# Shaping a nanobody against an excisionase family protein

The target, an excisionase family DNA-binding protein from Nitrospirota, or possibly one domain of it: MNLRVKDVAGLLSISQKTIYRMIKNETIPCFRVGGQWRFDRGEIVSWIEDTRDIPFHASTRKSSFVDEESISVSEFLRRGGIYYNVAANTKEDAISFCLALIKEEVPQMDIRRLFSAIMEREKLCSTAVGHGTAFPHPMPFKEFASRFSSIALCYLDKPIPFGALDNEDVNTLFFIFPRNERRYLRILAKLSRLLKDEEVIAAVKNFSPADNLYEVFARRETEIFRVAEK

The starting nanobody: QVQLVESGGGLVQPGGSLRLSCAASGFTFSKSLSSWVRQAPGEGFEWVSSITSGGSTNDGDSAKGRFTTSRDDAKNTLYLQMSNLQPEDTGVYYCATLTNPGRRNGEWSWGQGTQVTVSS

Predicted complex (target, then binder):
Amino acid sequence: MNLRVKDVAGLLSISQKTIYRMIKNETIPCFRVGGQWRFDRGEIVSWIEDTRDIPFHASTRKSSFVDEESISVSEFLRRGGIYYNVAANTKEDAISFCLALIKEEVPQMDIRRLFSAIMEREKLCSTAVGHGTAFPHPMPFKEFASRFSSIALCYLDKPIPFGALDNEDVNTLFFIFPRNERRYLRILAKLSRLLKDEEVIAAVKNFSPADNLYEVFARRETEIFRVAEK
Amino acid sequence: QVQLVESGGGLVQPGGSLRLSCAASGFTFSKSLSSWVRQAPGEGFEWVSSITSGGSTNDGDSAKGRFTTSRDDAKNTLYLQMSNLQPEDTGVYYCATLTNPGRRNGEWSWGQGTQVTVSS
């Protein structure tokens, strides 16, 4: 698949200006077609999964308040919870039914606006990045900013079409509710890296009980990202 | 009251086959997610396979295509067909089922397990 800058900006939920900066800094896989920047969707998906280094622009120079920048996928997953065996036949139903379950734990959530925002985001470009997994999230982040960042994991009772690049139907949804765009990118990078870990993948693919999933995510997150903290 | 009773375990030679059954009662089995879990001696629990209410299966890599999970909703029974068994498959095999899938983190119930021993 052959994506334009606008398409990649949508996929990553970041500005086109940021994409052009990544191109200039040679930090995003890209090529030219007829003088225009193009991106292979498979390469971008793999690049997202491999990177925790998606750069935030220098215009966000905030070196002194990083104590709120600590990202814990395992902690956020505990906040959002895990929901099993959701019966849905379409992308729209899957997102709607999962949000209804999540709302029972967070009553202040505006489900109708959130559903609409997530669906509009999905129309731009599917969040199904491969291996039966999707990452539904709302845009714009300011309107739907979570008071505390969280991740909700929802398992469908069967795989359904989601527009995935690998043409694999989706049965696993990670809903991401970040406090802001910067946190979203960091959460996505860390989560994508964890979902490449053999132990994490095995636990997720086996529909493991919540306590097992929380333990595996916490332990592997600590081990994998300890070196990066240095 | 939820009850899960495993059966069909036993002693088998390497390369042999077994079919495990899990009889379920006390909940709506046809709307459940059910799993086979095993514990080798001195080891932790290993999720072997799962089957959703929609019929989707997900088998762990440890089985490498040797195990088939199925369900018979008319009989409220979960099955694990095991083939080409090896000594490392030895352990207690449990049926685990999600009895309340609509709740955050779900609620899981476990059977008492059935012993599978693979040796000469």
């Amino acid at each position: 698949m052959n994506l334009r800058v606008k398409d990649v900006a949508g996929l990553l939920s970041i500005s086109q200006k940021t994409i052009y900066r990544m191109i200039k800094n040679e930090t995003i896989p890209c090529f030219r077609v007829g003088g225009q920047w193009r991106f292979d969707r498979g390469e971008i998906v793999s690049w997202i999964e491999d990177t925790r280094d998606i750069p935030f622009h220098a215009s966000t120079r905030k070196s002194s308040f990083v104590d709120e920048e600590s990202i814990s996928v395992s902690e956020f997953l505990r906040r959002g919870g895990i929901y099993y065996n959701v019966a849905a036949n379409t992308k729209e139903d899957a997102i709607s039914f999962c949000l209804a379950l999540i709302k029972e734990e967070v009553p202040q959530m505006d489900i109708r606006r959130l559903f609409s925002a997530i669906m509009e985001r999905e129309k731009l470009c599917s969040t199904a990045v491969g291996h039966g997994t999707a990452f539904p999230h709302p845009m714009p982040f300011k309107e739907f900013a979570s008071r505390f960042s969280s991740i909700a994991l929802c398992y469908l009772d069967k795989p359904i079409p989601f527009g995935a690049l690998d043409n694999e139907d989706v049965n696993t949804l990670f809903f991401i509710f970040p406090r802001n765009e910067r946190r979203y990118l960091r959460i996505l990078a860390k989560l994508s890296r964890l979902l490449k870990d053999e132990e994490v993948i095995a636990a997720v693919k086996n529909f493991s009980p919540a306590d097992n999933l929380y333990e595996v995510f916490a332990r592997r997150e600590t081990e994998i990202f300890r070196v990066a903290e240095k | 009251q939820v009850q899960l009773v495993e059966s069909g375990g036993g002693l088998v030679q390497p390369g042999g086959s077994l079919r495990l059954s899990c009889a379920a009662s006390g909940f709506t089995f046809s709307k459940s997610l059910s799993s086979w879990v095993r514990q080798a001696p001195g080891e932790g629990f290993e999720w072997v396979s799962s089957i959703t209410s929609g019929g989707s299966t997900n088998d762990g890599d440890s089985a490498k295509g040797r195990f088939t999970t199925s369900r018979d909703d008319a009989k409220n029974t979960l099955y694990l067909q095991m083939s080409n068994l090896q000594p490392e498959d030895t352990g207690v095999y449990y049926c685990a089922t999600l009895t309340n899938p609509g709740r955050r983190n779900g609620e899981w119930s476990w059977g008492q397990g059935t012993q599978v021993t693979v040796s000469s």

The site has two neighbouring patches. The nanobody's CDR2 meets target N85, D157 and K205 to F207. Its CDR3 lies along the target strand from I82 to Y84 and reaches the nearby helices. Numbering is sequential along each chain and follows no antibody scheme.

All structures and outcomes here are computed predictions, untested by experiment. Every mutation is in the nanobody, and each mutant is made from the running best and compared with it.

## CDR2 and the target's D157 loop

What does G54S do, where the glycine only grazes target D157 and K158? Computed binding goes up, and the mutation is kept. S54 rests against target D157 and hydrogen bonds to its backbone, while binder S56 gains contact with target K158. The small hydroxyl probably helps anchor CDR2 to this loop.

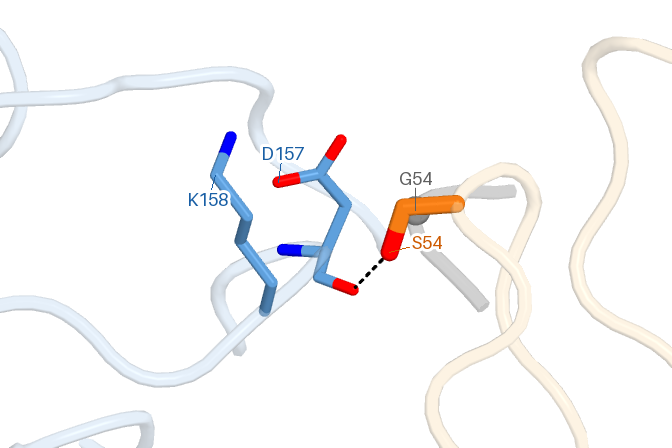
G54S beside target D157 and K158, with the old side chain gray, the new one orange and target residues blue. Here and below, any dashes link polar atoms that lie close in one sampled model; some don't hold up in repeat predictions, and the text doesn't count them.

Binder K31 makes a backbone hydrogen bond to target N85, S56 touches target K158, and R103 skims target I82 and Y83. How do K31S, S56Y and R103K fare together? Predicted affinity is higher, and all three carry forward. Y56 spreads across target K158, P159 and F207, while the other two positions keep their contacts. The ring's broad surface is a plausible reason, though its effect is not isolated.

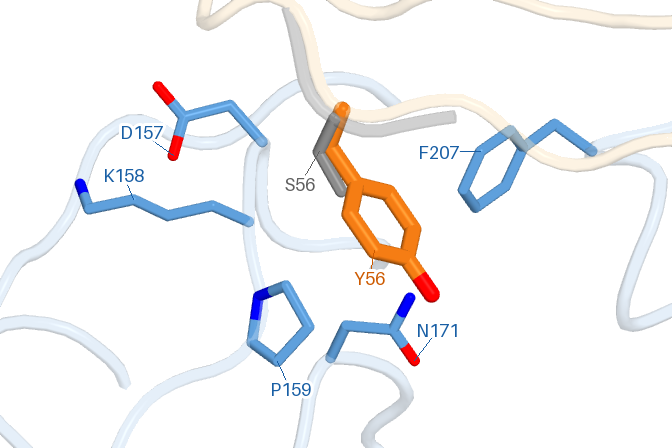
S56Y among target D157, K158, P159, N171 and F207.

What follows from S54E, Y56E and G102Y, which replace those two CDR2 contacts and a glycine lightly touching target Y83 and L101? Computed binding drops sharply. Neither glutamate holds a steady contact, Y102 only brushes target L101, and binder T52 loses its hydrogen bond to target D157. Two added negative charges near that aspartate may push CDR2 away.

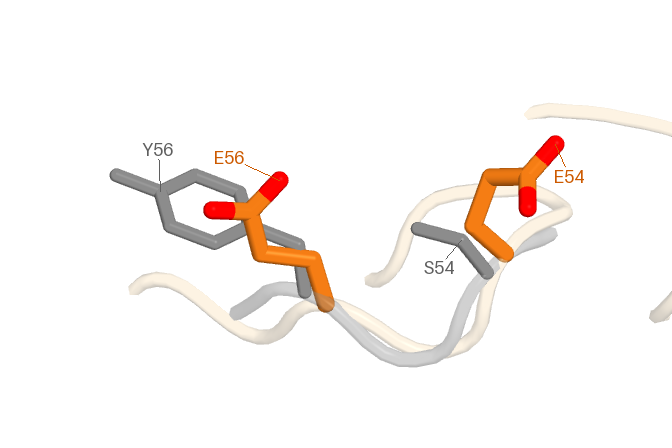
Y56E and S54E, with the old binder laid onto the new pose and no target residue close enough to draw.

Binder T52 and N58 hydrogen bond to the backbones of target D157 and K205, respectively, and W108 lies against target Y84 and P209. What about T52Y, N58E and W108L? Predicted affinity is far lower. Both bonds disappear: Y52 simply leans on target D157, and E58 bonds to target N171 instead. L108 touches target F207 and P209 but leaves Y84. Any of these changes could contribute.

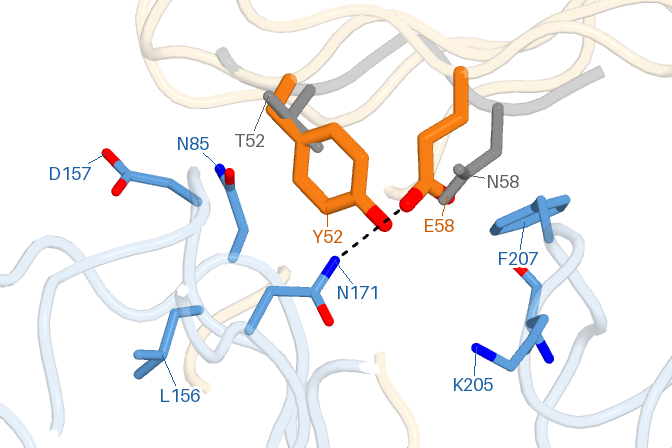
T52Y and N58E near target D157, N171, K205 and F207.

Does N58R alone matter, given that the asparagine also rests against target K205 and F207? Computed binding is about the same, and N58 stays. R58 touches both residues without the backbone bond, and binder Y56 gains contact with target N171. That bond appears dispensable when arginine takes this place.

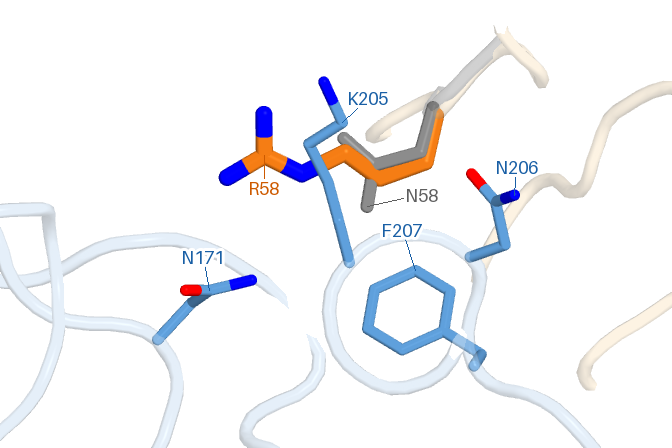
N58R with target N171, K205, N206 and F207.

## Around target N85, F207 and Y83

Binder S53 hydrogen bonds to target N85, G102 grazes target Y83 and L101, and R104 bonds to the backbone of target R78 and R79. Where do S53Q, G102Q and R104A lead? Predicted affinity hardly moves, so none is kept. Q53 bonds to target N85 and D157, Q102 meets target L101, and A104 touches target Y83 and E105 without the arginine's bonds. Gains may offset losses, or each may matter little.

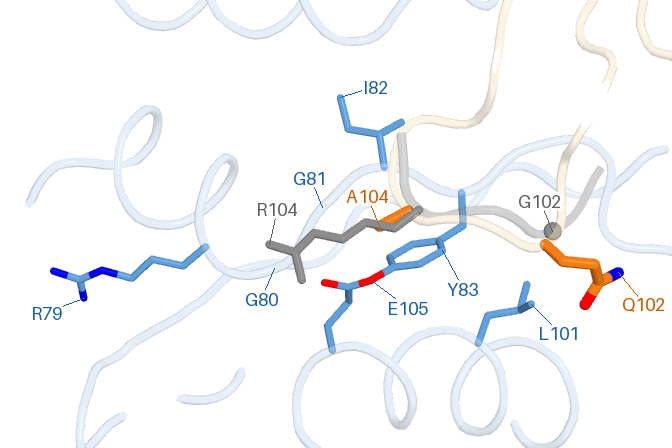
R104A and G102Q near target R79, Y83, L101 and E105.

What happens with F29L, at a position lacking steady target contact, plus S54G and Y56S, which trim the side chains lying on target D157 to P159? Computed binding goes down steeply. None of the new residues engages the target steadily, and binder S31 loses its bond to target N85. The lost CDR2 contacts are the likely cause, although F29L could disturb CDR1.

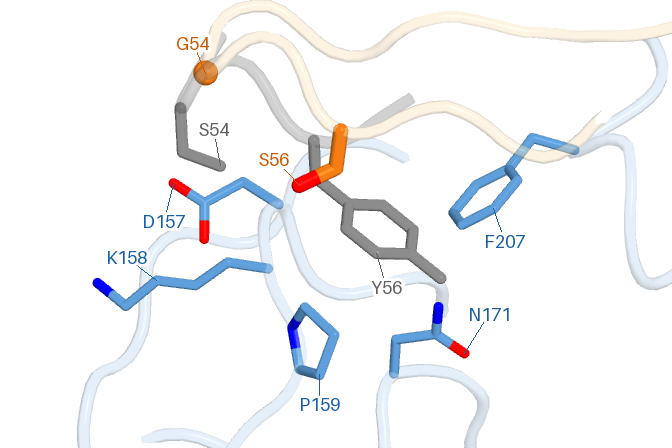
Y56S and S54G beside target D157, K158, P159 and F207.

Binder S31 bonds through its backbone to target N85, S50 bonds to the backbone of target N206, and G106 skims target I82 and Y84. How do S31L, S50Y and G106Y compare? The mutant has much lower predicted affinity. L31 keeps its bond and Y106 adds one to target I82, but Y50 touches target N206 and F207 without the serine's bond. Binder T52 and Y56 both lose target F207, which suggests crowding by Y50.

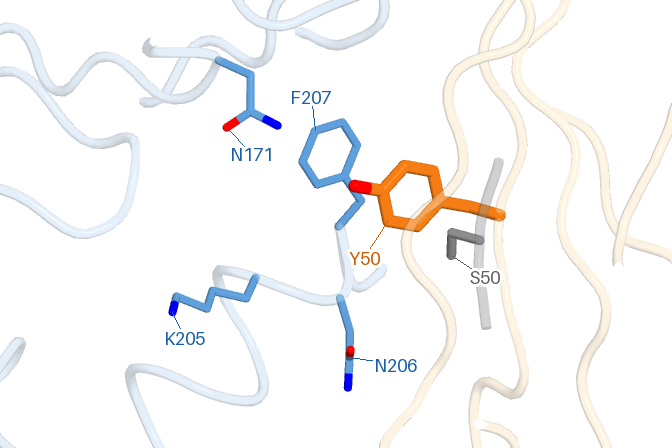
S50Y with target N171, K205, N206 and F207.

What is the effect of S53D, at the serine that hydrogen bonds to target N85? Computed binding falls a long way. D53 keeps a side-chain bond to that asparagine but loses the backbone one, and it sits close to target D157. Repulsion between the aspartates is the likely reason, consistent with neutral glutamine being tolerated here earlier.

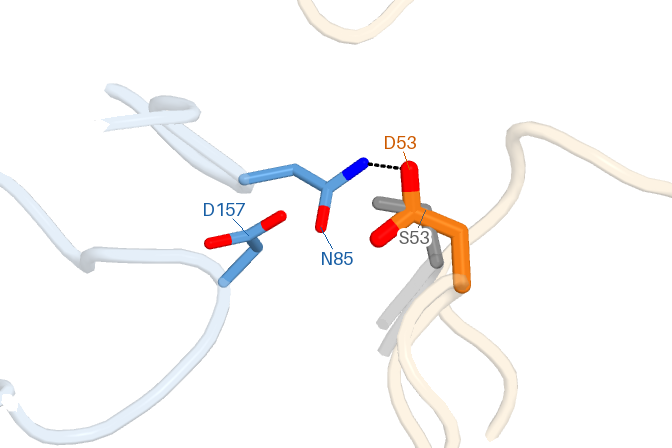
S53D beside target N85 and D157.

Does T57I change anything, when the threonine has no lasting target contact? Predicted affinity holds level, and T57 remains. Isoleucine makes no steady contact either, which probably explains the result.

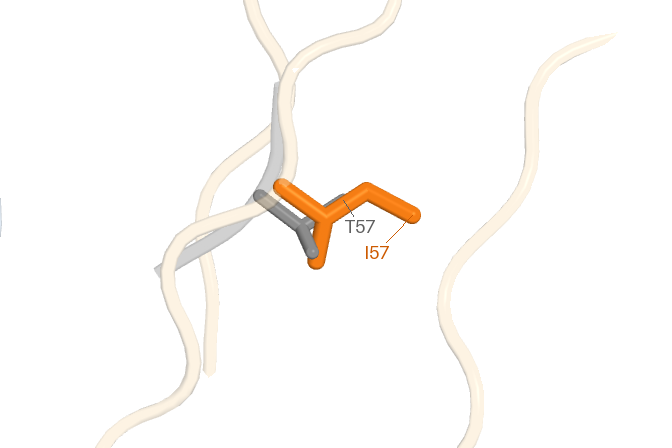
T57I, with no target residue near enough to draw.

Binder S54, N58 and R104 all bond to target backbone, at D157, at K205, and at R78 and R79. What do S54G, N58R and R104P bring? There is a large fall in computed binding. G54 only brushes target D157, R58 keeps the bond to target K205, and P104 meets target Y83 and E105 without hydrogen bonds. Since N58R alone changes little and G54S alone helps, losing S54 is a reasonable suspect, though the proline may contribute.

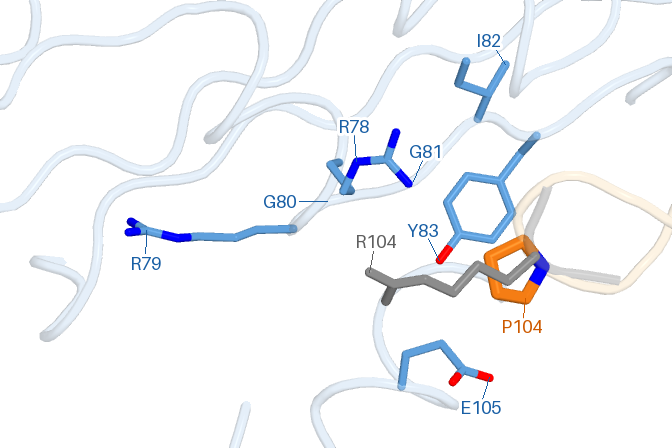
R104P near target R78, R79, Y83 and E105.

## CDR3 and the target strand

How does N100D fare, at an asparagine with no steady hold on the target? Computed binding is essentially unchanged, and the mutation is dropped. D100 also stays out of contact, so its charge probably has little to act on.

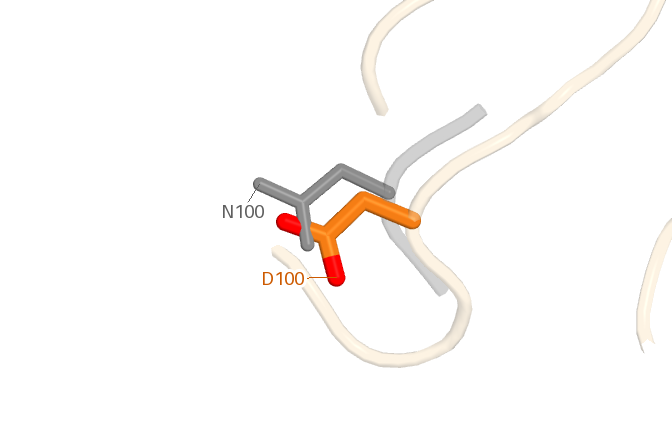
N100D, with no target residue within drawing range.

What comes of N58M, G102I and G106F, replacing the asparagine bonded to target K205 and two glycines that graze the strand? Predicted affinity is much lower. M58 touches target K205 and F207 without the bond, I102 has no steady contact, and F106 lies on target Y84 and A210. Binder N105 loses its bonds to target I82 and its contact with target A210, so the new ring may be displacing it.

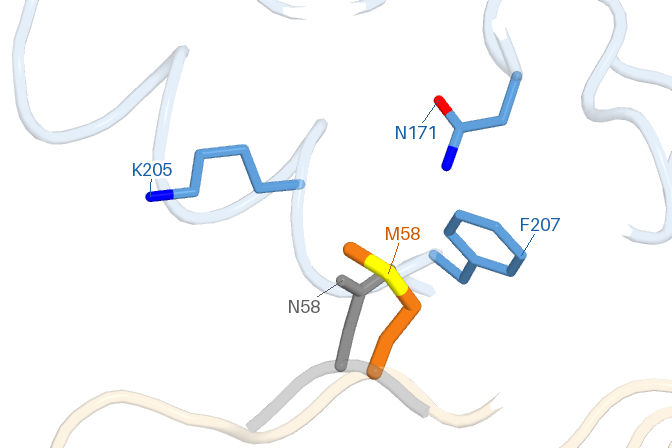
N58M with target N171, K205 and F207.

What does L98P do, where the leucine rests on target Y84? Computed binding goes up, making this mutant the running best. P98 still touches that tyrosine, and binder P101 now both touches it and pairs with it through a backbone hydrogen bond. Binder S31 and L33 lose their contacts with target N85. Proline restricts backbone motion and may hold CDR3 in a shape that suits the strand.

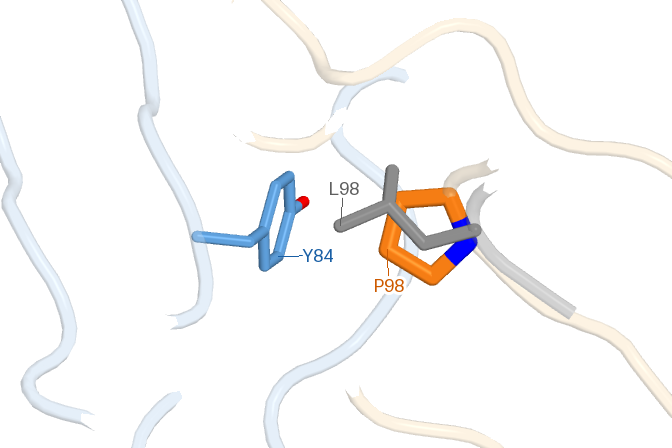
L98P beside target Y84.

Binder R104 now forms a salt bridge with target E105, besides bonding to target R78 and R79. What does R104P do alone? Predicted affinity stays about where it is, and R104 is retained. P104 touches target Y83 and E105, but the arginine's bonds are gone, as is binder P101's bond to target Y84. The contacts do not explain why this costs so little.

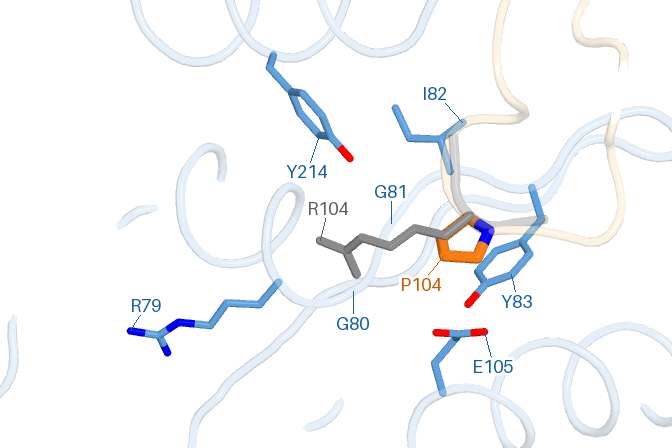
R104P among target R79, Y83, E105 and Y214.

How about G102P, at a glycine lightly touching target Y83, Y84 and L101? Computed binding goes down, and G102 stays. P102 lies against target Y84, N85, V86 and L101, but binder P101 loses both its bond and its contact with target Y84. A proline here may bend the loop out of its favored shape.

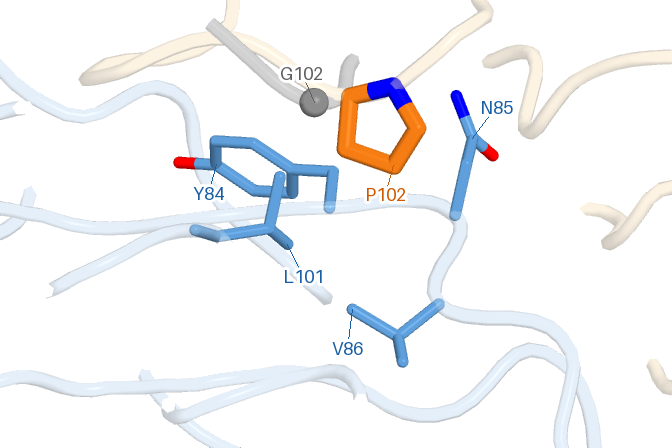
G102P with target Y84, N85, V86 and L101.

## The whole interface

The best design carries K31S, G54S, S56Y, L98P and R103K: QVQLVESGGGLVQPGGSLRLSCAASGFTFSSSLSSWVRQAPGEGFEWVSSITSSGYTNDGDSAKGRFTTSRDDAKNTLYLQMSNLQPEDTGVYYCATPTNPGKRNGEWSWGQGTQVTVSS

Its predicted affinity is far higher than that of the starting nanobody, and its interface is modelled with confidence.

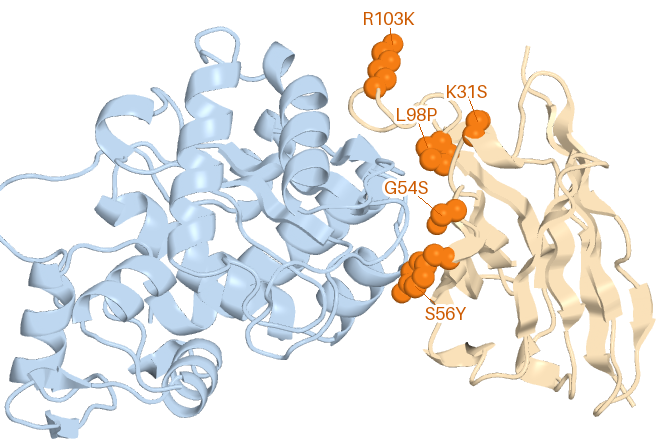
The final complex, with the target pale blue, the binder pale orange and side chains that differ from the start as orange spheres.

In CDR2, the predictions favor uncharged hydrogen-bonding residues at binder positions 52 to 54, facing target N85 and D157, along with a tyrosine at 56 covering target K158, P159 and F207. In CDR3, they favor proline at 98, with binder P101 and N105 bonding to the target strand and binder W108 resting on target Y84 and P209. Of the kept mutations, only G54S and L98P are shown to raise computed binding on their own. Binder positions 57, 58, 100 and 104 each tolerate the single substitution tried there.

The predictions disfavor negative charge near target D157, most clearly at binder position 53, and proline at binder position 102. Combined mutants also suggest keeping binder positions 50 and 106 small, since aromatic rings there make contacts while neighbouring residues lose theirs.